# Mutating a minibinder against D-ribose pyranase

The target, D-ribose pyranase: MKRRGILHPELSAHLARLGHTDTFVIGDCGLPIPPGVARVDLAVTLGVPGFAEVTDSILAEIEVEAAVIAAEAAGSPAGEVLRARFPGAASVAHEEFKQLTAQARFVVRTGETTPFSNVIVRCGVPF

The starting binder, 81 residues long: MSPNERALLLALRDRLDDVRTGEYTESPDEAVYQAVVYGLLTLRSGNPEIIDVMLEFAEALRARFDSEAIDEVYEAVRAAR

Folding the sequences together gives this model.
């Protein structure tokens, strides 16, 4: 039985399969998830779990080499949360963000209610 | 309008546009989820412009999905107008 780290079995399995340059998405409760992209739906209710706490738990498990956020996040309270965690993130229009999401290995949907609380993460190497 | 309300309005308009252009490919269960989530966020805000766009979104969903849940969201948001 696990004593620490991510306990959610489906999330743990998806993270363990990530290779160099693979992408995945962490997003808010209203994020559209394209057909054919695996999803880990964590939303229990509005606001639970939050984007920041889920993201911080995942970042403790993986290496990040690049991130992408939607340009619309700048006008949302999400912008400060995203920049704190991904200061070098590329900013793209929401339509491009949706296209890139379709290429992701999986999407983690949180209960976060702040719109545009979404990030595409590209995996780096720990070595 | 607050920054959060402005962001919600933009997100909701994007979802409505997906339905109108035929790019909305969610299952019936996901459509109910989307209606409930955005309906609740709209009612929490109470902003008339967001309410109007939410009514359009719920109406567009009702045209595609036969769902008592989506009908109930539509009526609740309409009553808040």
């Amino acid at each position: 039985m696990k004593r620490r780290g991510i306990l959610h079995p489906e999330l743990s399995a998806h993270l363990a399969r990530l290779g160099h340059t693979d992408t995945f998405v962490i997003g808010d409760c209203g994020l559209p998830i394209p057909p054919g992209v695996a999803r880990v739906d964590l939303a229990v209710t509005l606001g639970v779990p939050g984007f920041a706490e889920v993201t911080d738990s995942i970042l403790a498990e993986i290496e990040v080499e690049a991130a992408v956020i939607a340009a619309e996040a700048a006008g949302s309270p999400a912008g400060e949360v995203l920049r704190a965690r991904f200061p070098g993130a590329a900013s793209v229009a929401h339509e491009e963000f949706k296209q890139l999401t379709a290429q992701a290995r999986f999407v983690v949907r949180t209960g976060e209610t702040t719109p545009f609380s979404n990030v595409i993460v590209r995996c780096g190497v720990p070595f | 309008m607050s920054p959060n309300e402005r962001a919600l309005l933009l997100a909701l308009r994007d979802r409505l546009d997906d339905v109108r252009t035929g790019e909305y490919t969610e299952s019936p269960d996901e459509a109910v989820y989307q209606a409930v989530v955005y309906g609740l966020l709209t009612l929490r805000s109470g902003n008339p412009e967001i309410i109007d766009v939410m009514l359009e979104f719920a109406e567009a969903l009702r045209a595609r999905f036969d769902s008592e849940a989506i009908d109930e969201v539509y009526e609740a948001v309409r009553a808040a107008r």

Binder helix 1 lies along the target's P77, P115 and F116 and reaches the charged E95 and K98. Helix 2 runs past the target's C29, G30 and L46, beside its R39 and R109. All structures and outcomes here are computed predictions, and none comes from an assay. Each variant is built on the current lead, initially the starting design, and compared with it. Mutations always refer to the binder.

## The start of helix 1 and the target's arginines

What does N4Y, near the start of helix 1, do?

Result: The variant ranks higher and becomes the current lead. N4 rests against the target's P77, whereas Y4 lies against target T114 and P115 and hydrogen bonds to the backbone of T113. The larger aromatic side chain probably covers this loop better.

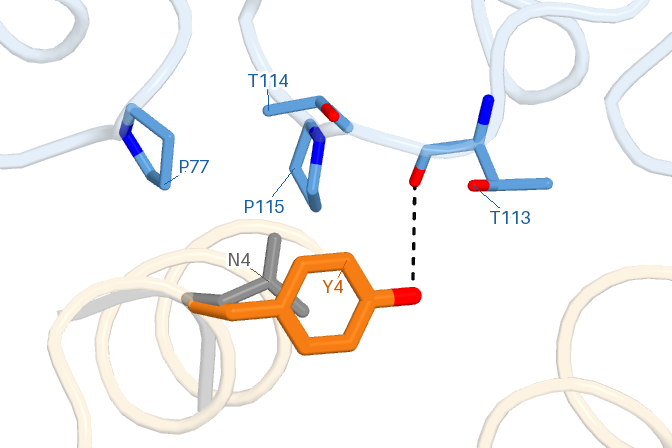
N4Y with target P77, T113, T114 and P115; the old side chain is gray, the new one orange and the target's residues blue. Here and below, any dashes link polar atoms that lie close in one sampled model; the discussion ignores those that don't recur across predictions.

How does E30R, a charge reversal in helix 2, fare?

Result: It ranks far lower. E30 forms salt bridges with the target's R39 and R109. R30 pairs with target D41 instead, but puts a positive charge beside R109. Binder Y33 and Y38 also lose their hydrogen bonds to the target backbone, so repulsion may unsettle the wider patch.

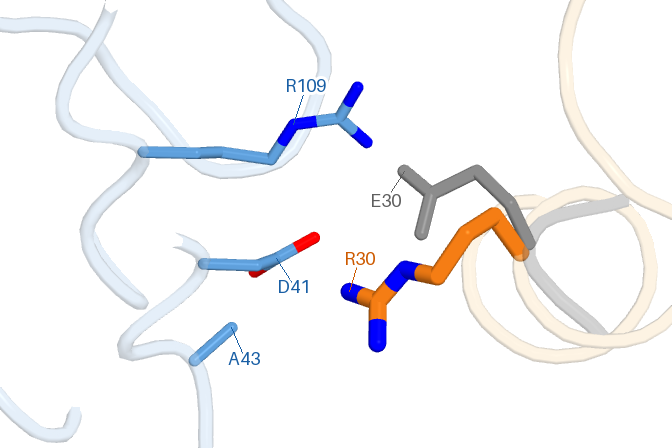
E30R with target D41, A43 and R109, the old binder laid onto the new pose.

## Around the target's G30 and F116

What happens with R15E in helix 1 and Y38F in helix 2?

Result: The pair ranks far lower. Position 15 trades contact with the target's P32 for a salt bridge to K98. F38 lacks the hydroxyl that bonds Y38 to the backbone of target G30, and only grazes that residue. Either loss could matter, and the new salt bridge does not appear to compensate.

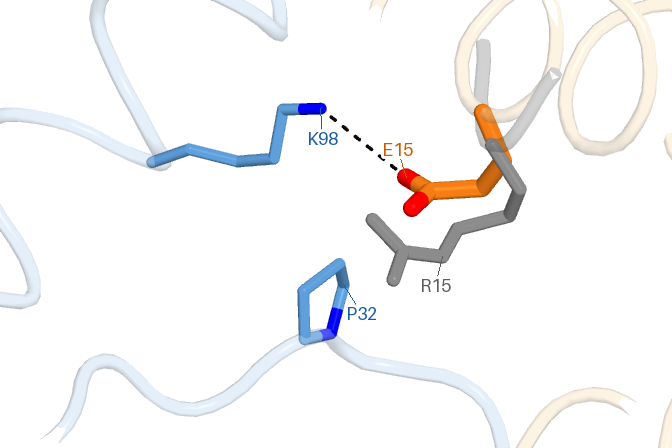
R15E with target P32 and K98.

What about A11M, in the middle of helix 1?

Result: This variant ranks lower. A11 sits against the target's F116; M11 keeps that contact and also reaches H94. The contacts alone do not explain the drop, though methionine may be too bulky for a snug position.

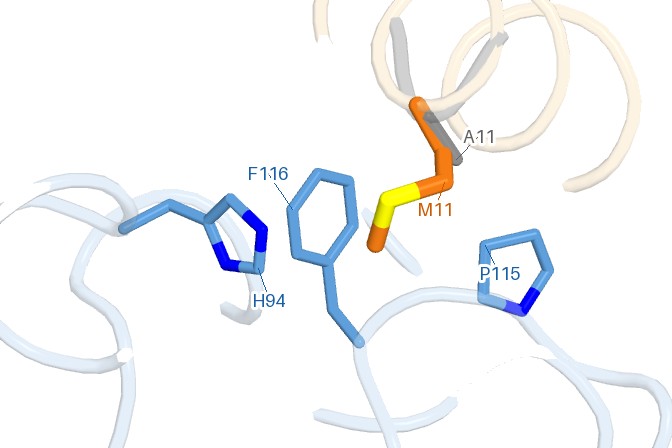
A11M with target H94, P115 and F116.

How does Y4F compare?

Result: The ranking is about level, and Y4 stays. F4 cannot hydrogen bond to the target's T113, but its ring lies against T113, T114 and P115. This suggests that the ring matters more than the hydroxyl.

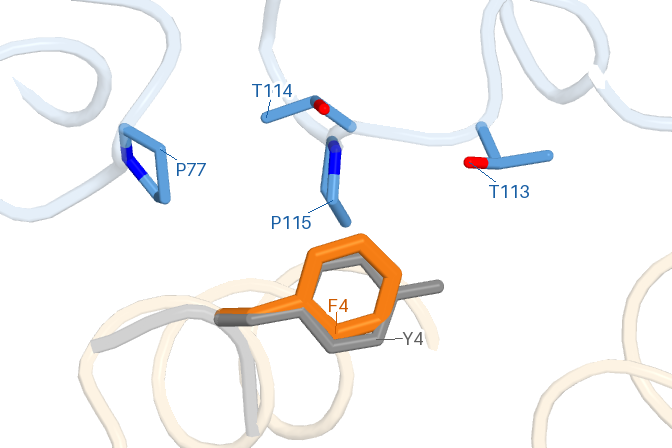
Y4F with target P77, T113, T114 and P115.

What do A7G in helix 1 and Y38K in helix 2 do together?

Result: They rank lower. A7 nestles among the target's S76, P115 and F116, while G7 only brushes the latter two; glycine also tends to weaken helices. K38 keeps the hydrogen bond to target G30 but loses the ring's packing. The effects cannot be separated here.

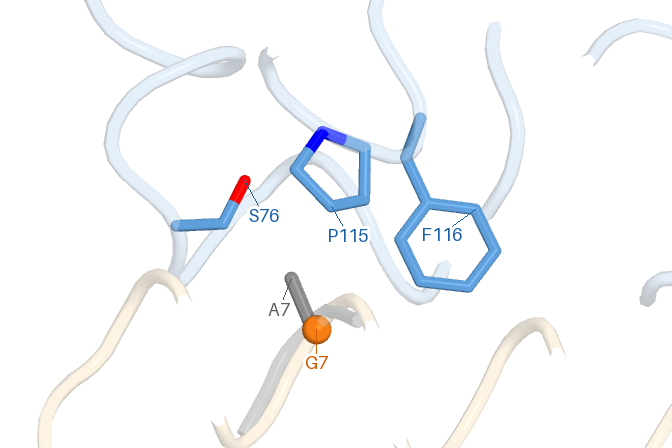
A7G with target S76, P115 and F116.

## Helix 2 beside the target's C29 and L46

How do Y33R and L41F, both in helix 2, fare?

Result: The variant ranks far lower. R33 retains the hydrogen bond to the target's C29 backbone, but no longer packs against C29 and brings positive charge near R109. F41 keeps leucine's contacts with target L46 and T113 and adds C29. Repulsion would echo E30R, though crowding by phenylalanine is also possible.

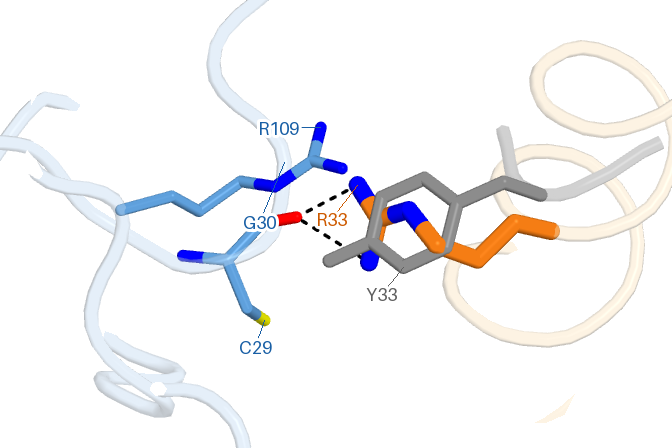
Y33R with target C29, G30 and R109.

What comes of V19A in helix 1 with L40Q in helix 2?

Result: This pair ranks higher, and both mutations join Y4 in the current lead. Position 19 has no persistent target contact either way, and the more polar Q40 touches the target's L46 as L40 does. Elsewhere, binder Y24 gains contact with target K98, while binder D14 and T25 lose target H94 and P35, respectively. The contacts offer no clear explanation, and neither mutation can be credited alone.

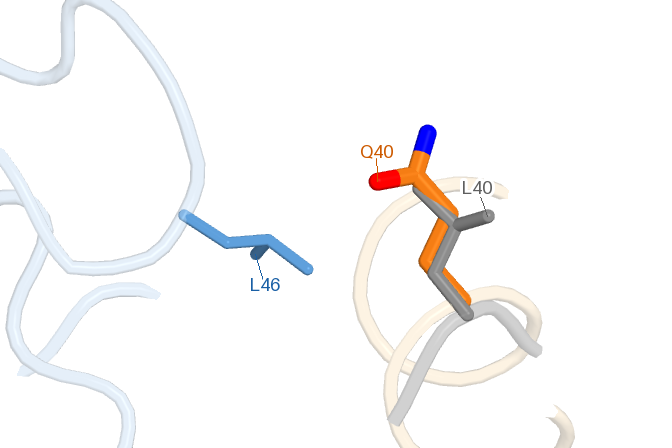
L40Q with target L46.

## Along the target's P115 and P32

What if L8F in helix 1 accompanies Y38K?

Result: The combination ranks lower. F8 meets the target's P115 just as L8 does. K38 again bonds to the backbone of target G30 without tyrosine's packing, and binder A7 loses touch with target S76. The missing ring at position 38 is a plausible cause.

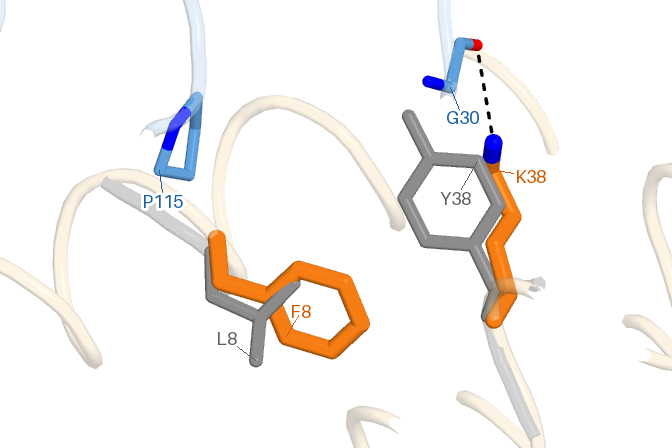
Y38K and L8F with target G30 and P115.

How do R15M in helix 1 and R44M in helix 2 compare?

Result: Together they rank lower. M15 keeps the contact with the target's P32, but M44 only skims L46, against which R44 rests. Binder Y24 also loses contact with target K98. Both mutations remove a positive charge, and which one matters is unclear.

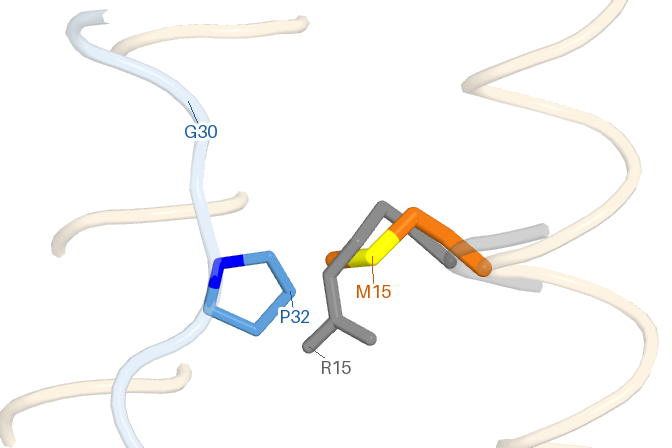
R15M with target G30 and P32.

## The edges and charged patches

What does P3H do at the tip of helix 1?

Result: The ranking hardly moves, and the mutation is not kept. Proline and histidine both make only glancing contact with the target's G75 and P77, so this position seems peripheral.

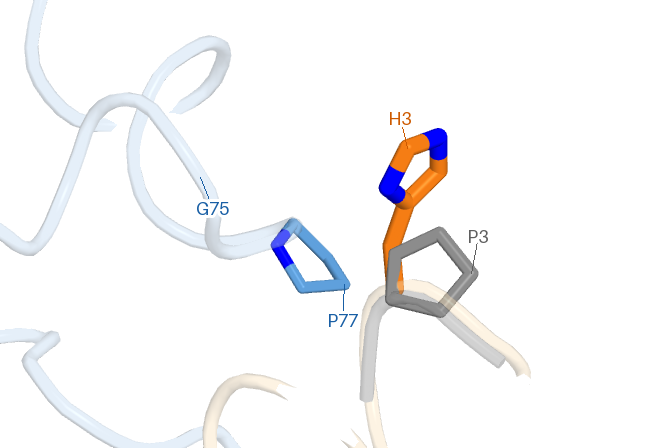
P3H with target G75 and P77.

What happens when E30D shortens the acidic side chain in helix 2?

Result: It ranks about the same, so E30 remains. D30 holds the salt bridge to the target's R39 but loses that to R109. Taken with E30R, this suggests that charge matters more here than reach.

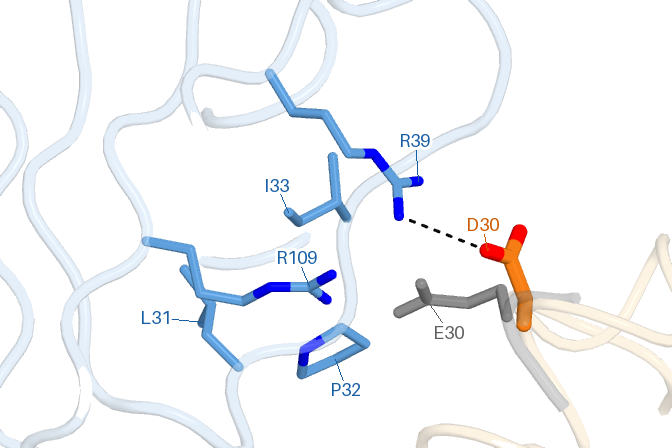
E30D with target L31, P32, I33, R39 and R109.

What about E23R, in the loop between helices 1 and 2?

Result: There is no clear change, and the current lead stands. E23 sits near the like-charged target E95. R23 forms a salt bridge with it but approaches the positive K98, so attraction and repulsion may cancel.

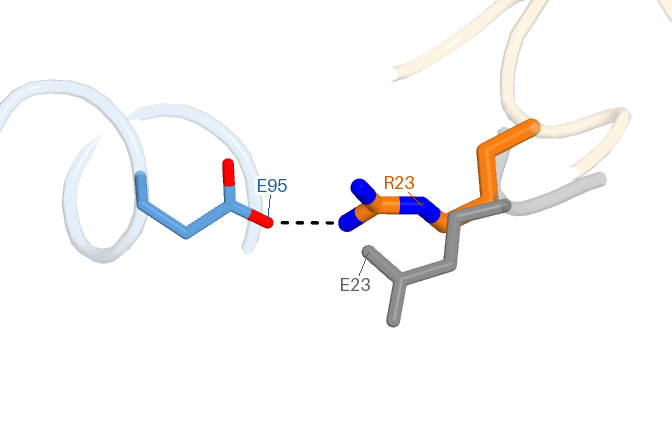
E23R with target E95.

## Nonpolar contacts on both helices

How does R44L in helix 2 fare?

Result: It ranks level with the current lead and is set aside. Leucine makes less contact with the target's L46 than arginine does, at no evident cost. That hints that R15M drives the earlier drop with R44M, although neither methionine is tested alone.

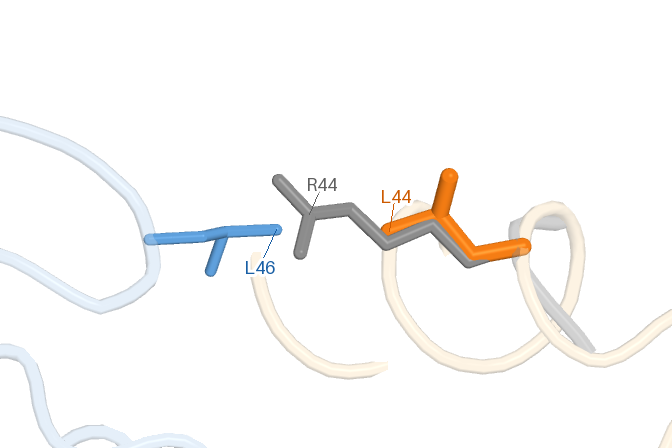
R44L with target L46.

What do L8K in helix 1 and V37A in helix 2 do?

Result: The variant ranks lower. K8 makes only slight contact with the target's P115. A37 just grazes target C29 and L46, whereas V37 sits firmly against C29. Both mutations thin the nonpolar packing, and either could be responsible.

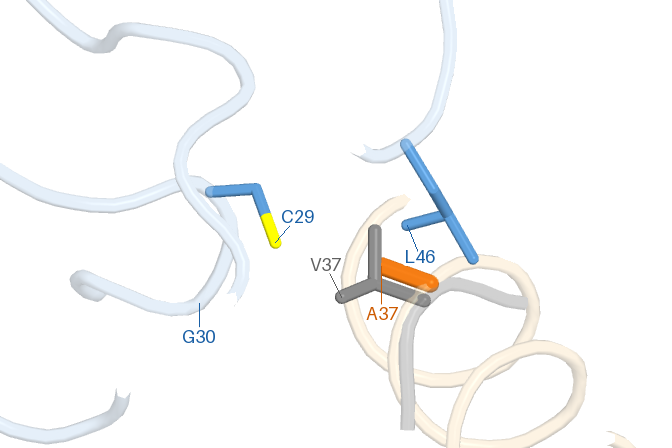
V37A with target C29, G30 and L46.

And L8F by itself?

Result: It ranks about the same, and L8 stays. Both nonpolar side chains lie against the target's P115. This points to Y38K as the likely reason that the combination of L8F and Y38K ranks lower.

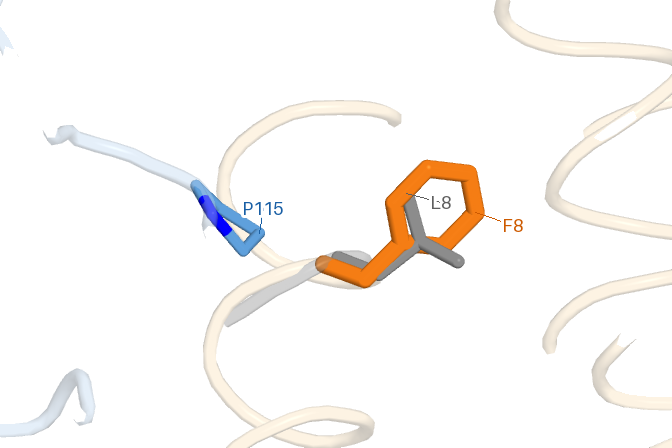
L8F with target P115.

## The interface as a whole

The best design carries N4Y, V19A and L40Q. It ranks far higher than the start, and its interface is predicted with confidence.

Its sequence: MSPYERALLLALRDRLDDARTGEYTESPDEAVYQAVVYGQLTLRSGNPEIIDVMLEFAEALRARFDSEAIDEVYEAVRAAR

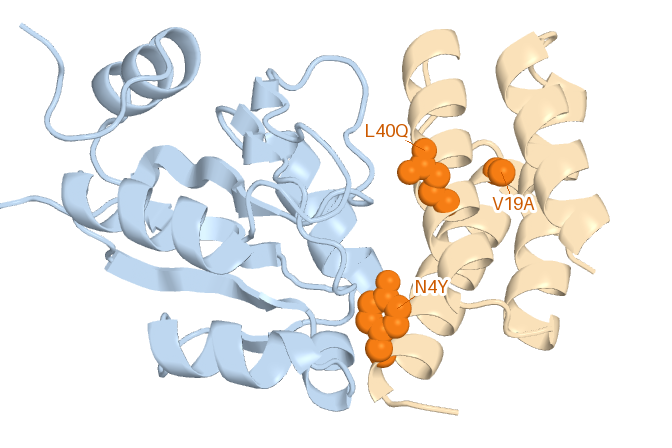
The whole final complex, with the target pale blue, the binder pale orange and the side chains that differ from the start as orange spheres.

On binder helix 1, the predictions favor an aromatic ring at position 4 against the target's T113–P115 loop, a small alanine at 11 beside F116, and leucine or phenylalanine at 8. A7 and R15 seem worth keeping, though they are changed only in pairs. Binder D14 and D18 form salt bridges with target K98 but are never varied.

On helix 2, they favor an acidic residue at 30 facing the target's arginines, and tyrosine at 38 for both packing and hydrogen bonding at target G30. Paired mutations more tentatively support Y33 and V37 against target C29, L41 against target L46 and T113, and A19 together with Q40. Binder positions 3, 23 and 44 tolerate the single substitutions tried.

The predictions argue against positive charge near the target's R109, extra bulk at binder position 11, and giving up close nonpolar packing.